Student: The target is the flagellar brake protein YcgR from Thauera aminoaromatica: MAELSTPSPASPAPLDGGRGDELEKFTLRGARQILQLLQDLITHRGLITAHTGGGHSFMTAVLKVDEERGRVVLDPSPDPQANRRALAAPRLTCVTQLDGIRIQFPLVGLGEGQDKGRPALFAPLPAEMLRLQRREFYRLQVPLAHELSCLLKAEDLARKPVEVSARVIDIGAGGVAVVVPTGAAEFVIGGTLPACRLALPDGEPIELDLEVRNLNRQTQRNGTEQLRVGLRFAALPRAADTRIQRYIFKTERALNAKARGGL

The starting nanobody, numbered sequentially along its chain, is: DVQLVESGGGLVQAGGSLRLSCAASGFTFSSYAMYWGRQAPGKGREWVSTISSGGGSTAYASSVKGRFTISRDNAKNTLYLQMNNLKPEDTALYYCAKQDYESGTFPYWGQGTQVTVSS

This is the structural model for those sequences.
């Protein structure tokens, strides 16, 4: 029943508003648009990374929208320290994805309370939401049936070369996210993995250089620990970009045809 | 409790040098990759440099490559950043961070040490 709800990978850090005019066209400010987007997040059970500042964040979700009071209701953290930091923060910067589209929005005035007898966090509706519907921020969630993989050429702690076959969980114009067994290699943020091989369903694997952008430990349902590695394409040849774009386009068309025809 | 305490910041003229230190406690320092980050006034946090747990691999943001050198002394539980040929755009609050797999990117930051580069 809940198996269709693949856990979203941890969202990347908030986008800096230093390029405000570039992001303005992706910024929603209409009340109806904001309510609909929040409702979509509720419906898809989207996990949200809420950044409290100082490098701290916690995972949450929008539980409901209270239109009458103009508030959103958030899931509190099981960690009491995370909740205290959130309540003390002057704002939360919430980051998530919806169908591969990056969503970011601020919440101010966070308070605690009860929702139907359960602890919850409350905040006024955001005055704006960023919906980055732009090719370079789009991430296709890779269907499990495709079994997309990336062979990583990395190093262990002794600096010996190791090859790690990693399952690709999402792919976009700028990079991939993969999962690997914990301890398979030492990955460091900012590190470069040269000459990795991305295996797409059609054709020879693509050789490309990857840069580590983020790392998250994940525990699978069977208790197995894996490491989610967010990887940026450091230099993407034009031919490789074309093949990646074609894969994304074909997969989206196939998924859309399924949704339309498989009613 | 993980504690990271930065020091060594200050006011310096453009072209000058500073060495930052980060004293670590509350965890097995030699088991973790370490990072430096910075935050300029009115800007978001920027990754500056990374060093692997054993010190054998380093990485740098393009804006500081060739000018900054990250290092560590695992016997003293101390992380360093040697900053040479400083520029006014290097003015920021500098933070060290410990590798952490629960928060995704730069999960632990110290209080920071201010670096101000004057022309």

All structures and binding effects here are computed predictions, not laboratory measurements.

In the binder's CDR3, Y101 rests against target L215, R217 and L227 and pairs backbones with R217. Is Y101E predicted to damage binding?

Tutor: It is, severely. The mutant has no reliable placement on the target. A short, charged glutamate probably cannot replace an aromatic ring against two leucines.

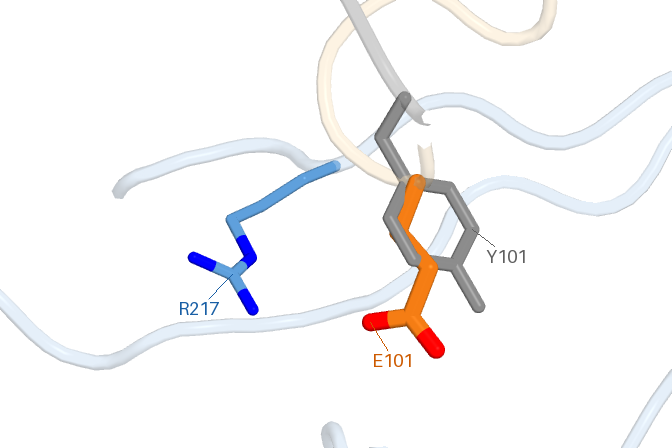
Y101E is shown near target R217, with the old side chain gray, the new one orange and target residues blue. The close-ups each come from a single predicted structure, whose polar contacts are dashed; the discussion ignores those that don't recur across predictions.

Student: In CDR2, T50 contacts target V188 and I189, hydrogen-bonding to the latter's backbone. In CDR3, Q99 grazes target I189 and L215, and S103 grazes N216. Would T50G, Q99T and S103W be a step backward?

Tutor: Probably, by the prediction. The binder docks differently, with W103 against target residues P9 to P12. G50 only brushes V188, and T99 has no lasting contact. No single substitution can be blamed.

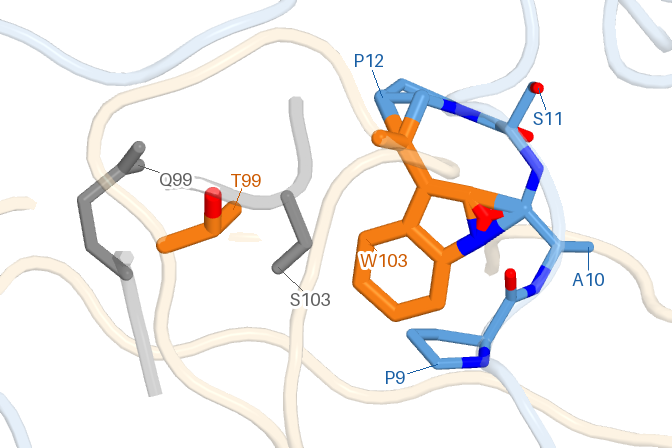
S103W and Q99T are shown with target P9, A10, S11 and P12.

Student: CDR3's D100 lightly touches target L215. How does a mutant with T50G, D100T and S103W rank against the baseline, still our starting design?

Tutor: About level in predicted binding. The new residues touch little. The binder shifts, and its G104 loses a backbone bond to target L215, perhaps offset by its Y35 and S52 reaching target V188 and E186.

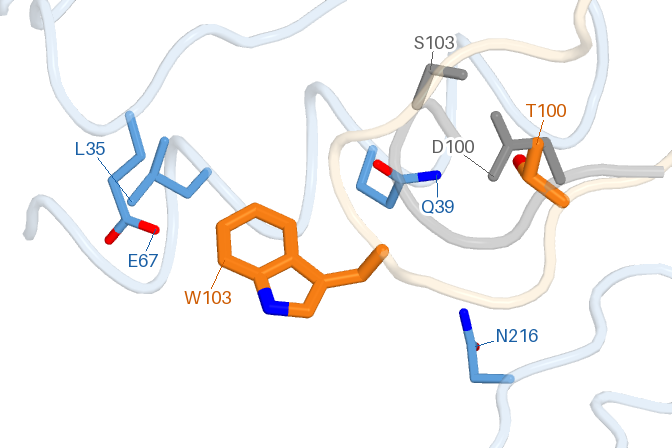
S103W and D100T are shown with target L35, Q39, E67 and N216.

Student: CDR1's Y32 has no consistent target contact. Assess whether Y32D with T50G damages binding.

Tutor: It doesn't; predicted binding improves, making this the baseline. D32 forms a salt bridge with target R217, and the contact changes at Y35, S52 and G104 recur. The charge pair may help, and glycine may let the binder resettle, but neither substitution is isolated.

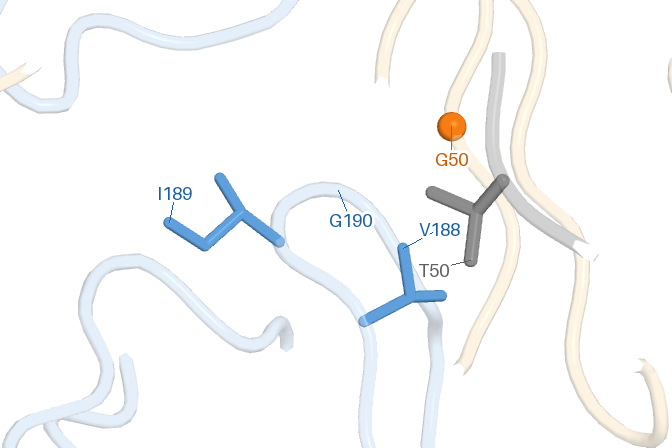
T50G is shown with target V188, I189 and G190.

Student: D32 now pairs with R217, and CDR2's A59 lies against target G190. Would D32Y with A59T set the binder back?

Tutor: No, it is a predicted step forward and the new baseline. Y32 merely skims R217, but T59 hydrogen-bonds to G190's backbone and also contacts target G191. Binder G55, G56 and S57 gain contacts with target E186. Threonine's hydroxyl plausibly suits the exposed backbone around these target glycines, although both substitutions may contribute.

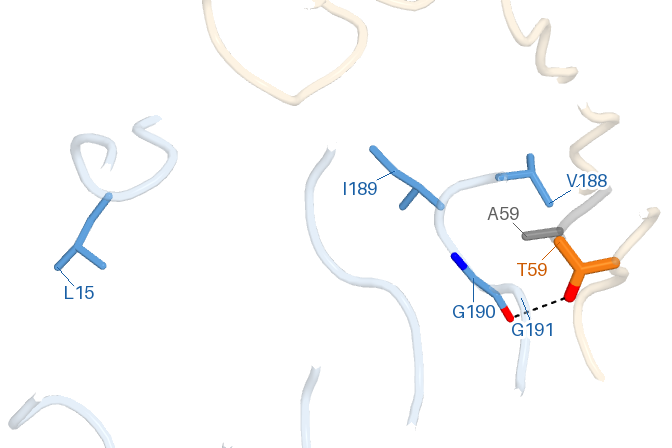
A59T is shown with target V188, I189, G190 and G191.

Student: T59 holds G190, while CDR3's E102 bonds through its backbone to target N216, which S103 brushes. Where does a mutant with T59A, E102H and S103W rank?

Tutor: Roughly level with the baseline in the predictions, so it isn't kept. A59 loses the hydrogen bond, H102 retains the backbone bond, and W103 reaches target T49 and Q97. Gains and losses may cancel.

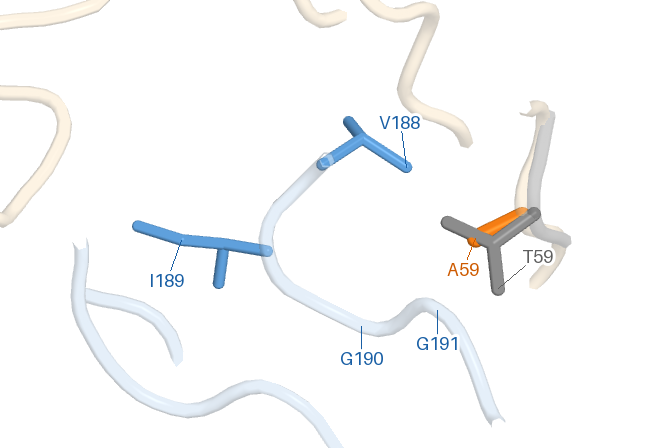
T59A is shown with target V188, I189, G190 and G191.

Student: CDR3's P107 makes no persistent contact. Does P107S harm binding?

Tutor: It doesn't; modelled binding is stable, and the baseline stays. S107 just grazes target P7, suggesting a peripheral position.

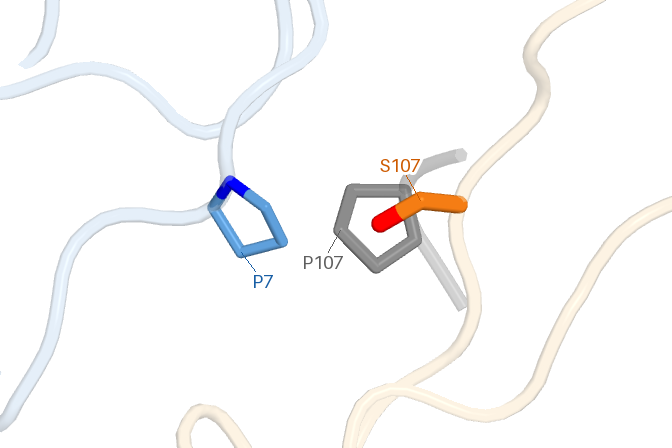
P107S is shown with target P7.

Student: CDR3's T105 skims target I189, with T59 still on G190 and S103 beside N216. Would T59A, S103W and T105Q be a step backward?

Tutor: No, the prediction is more like standing still, and none is kept. W103 lies against target V95 and Q97, and Q105 hydrogen-bonds to target R134. These may compensate for the hydrogen bonds lost at binder positions 59 and 99.

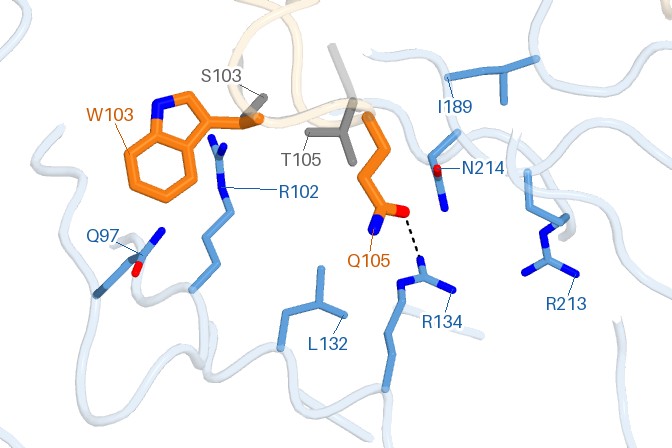
T105Q and S103W are shown with target residues including Q97, R134 and I189.

Student: CDR2's T58 has only glancing contact with target R159. How should T58D be ranked?

Tutor: About even with the baseline in computed binding, so T58 stays. D58 forms a salt bridge with R159, but that charge pair alone apparently adds little.

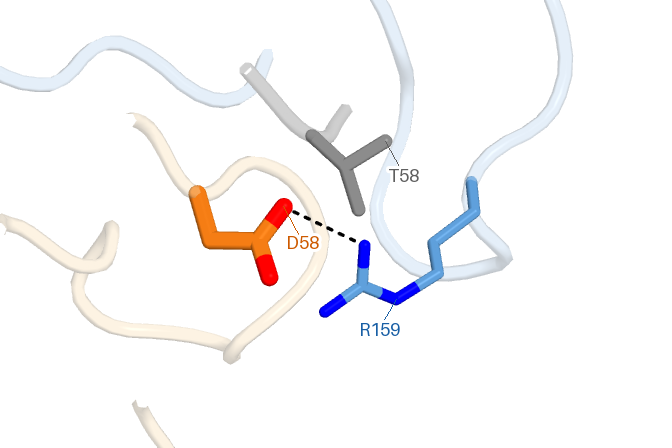
T58D is shown with target R159.

Student: Binder E102 meets target N216 through its backbone. Assess whether E102L damages binding.

Tutor: It does; predicted binding suffers. L102 keeps that bond and adds contact with target M59, so the contacts don't explain the decline.

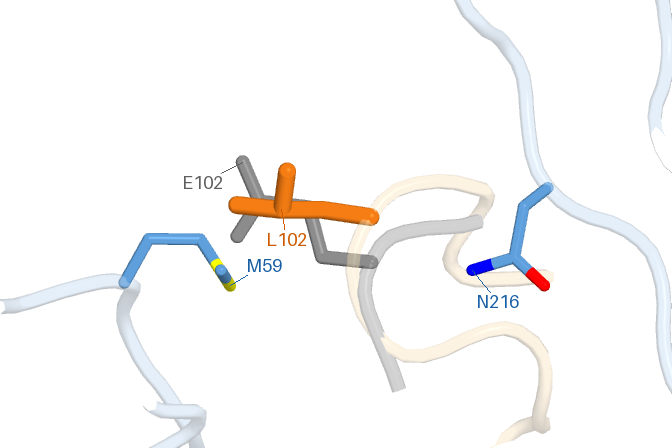
E102L is shown with target M59 and N216.

Student: T58 still grazes R159, and P107 has no regular partner. Would T58E with P107S lose ground?

Tutor: No, it is a slight predicted advance, and both enter the baseline. E58 forms a salt bridge with R159 and also rests against it, while S107 has no lasting contact. Since P107S and T58D each changed little, glutamate's extra reach may be what helps, though T58E never appears alone.

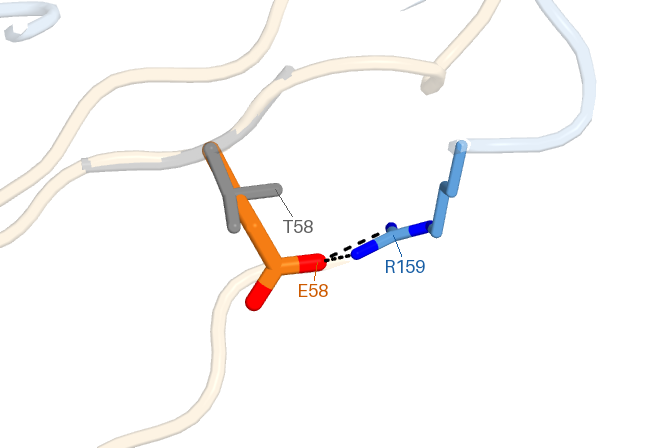
T58E is shown with target R159.

Student: Now E58 pairs with R159, T59 contacts G190 and G191, and S107 is free. How does the mutant with E58T, T59H and S107P rank?

Tutor: Far below the baseline in predicted binding. The salt bridge disappears, H59 meets target V188 and G191 without bonding to G190, and P107 touches target R91. The binder shifts, and its S52 releases E186. The two reversions only undo a slight gain, which points to histidine, perhaps too bulky here.

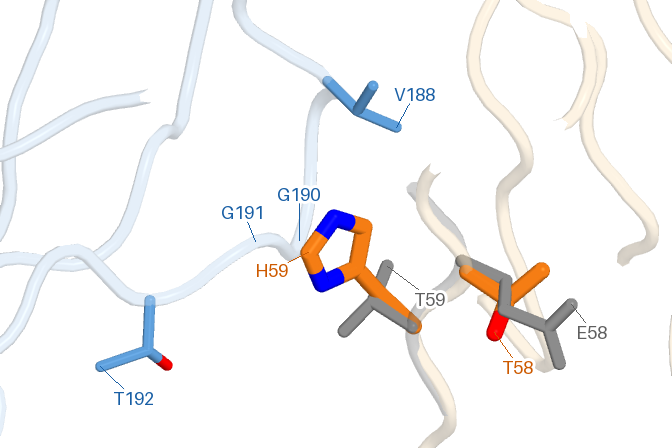
T59H and E58T are shown with target V188, G190, G191 and T192.

Student: Binder Y101 now covers target L215, N216, R217 and L227. Does Y101L hurt binding?

Tutor: It does; modelled binding weakens. L101 keeps the backbone bond to R217 and the contacts except N216, but the binder shifts, losing the bonds from its S31 to R217 and its S52 to E186. Hydrophobicity alone seems insufficient; the ring's shape may help seat the binder.

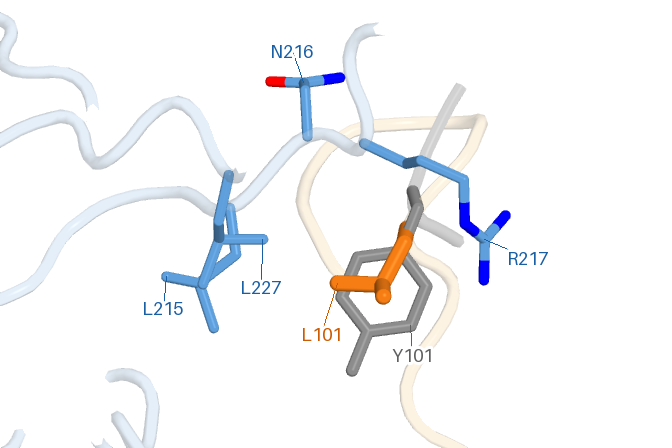
Y101L is shown with target L215, N216, R217 and L227.

Student: CDR3's F106 sits against target I189. Would F106R be a step backward?

Tutor: Yes, predicted binding worsens greatly. The binder docks differently, with R106 against target P90. A charged side chain is probably poorly suited to covering the nonpolar I189.

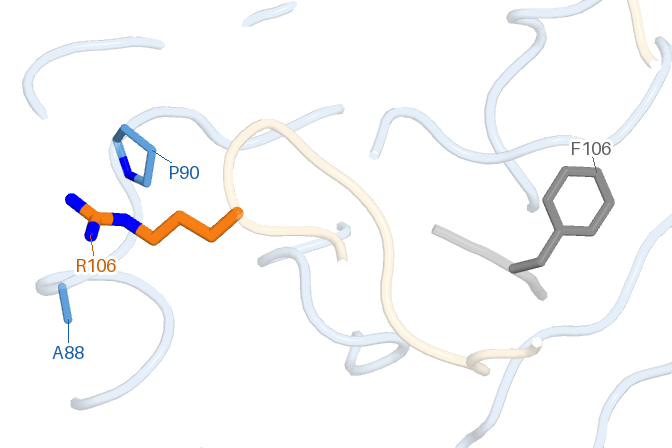
F106R is shown with target A88 and P90.

Student: Which design is best overall?

Tutor: The one carrying T50G, T58E, A59T and P107S. It is predicted to bind far better than the start, with a confidently modelled interface: DVQLVESGGGLVQAGGSLRLSCAASGFTFSSYAMYWGRQAPGKGREWVSGISSGGGSETYASSVKGRFTISRDNAKNTLYLQMNNLKPEDTALYYCAKQDYESGTFSYWGQGTQVTVSS

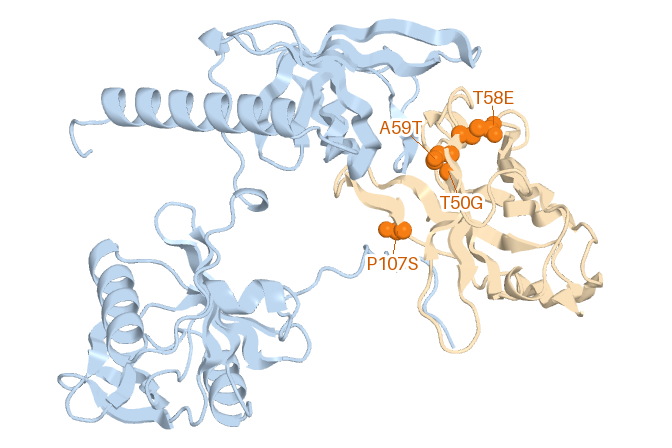
The final complex is shown with the target pale blue, the binder pale orange and side chains that differ from the start as orange spheres.

Student: What does this target want from a binder?

Tutor: The predictions favor aromatic side chains on its nonpolar patches: binder Y101 over target L215, R217 and L227, F106 on I189, and Y35 on V188 and I189, with framework W47 against G190. CDR3 also makes backbone hydrogen bonds along the target strand from L215 to R217.

In CDR2, they favor small residues around target E186, namely S52 and G54 through S57, and a threonine at 59 that bonds to G190's backbone. Glutamate at 58, facing target R159, may add a little. Glycine at 50 fits this arrangement, though its own contribution is unresolved.

They argue against glutamate or leucine at binder position 101, arginine at 106, leucine at 102 and, most likely, histidine at 59. Extra contacts are not enough either: no mutant with tryptophan at 103 improves predicted binding, even when it reaches new parts of the target.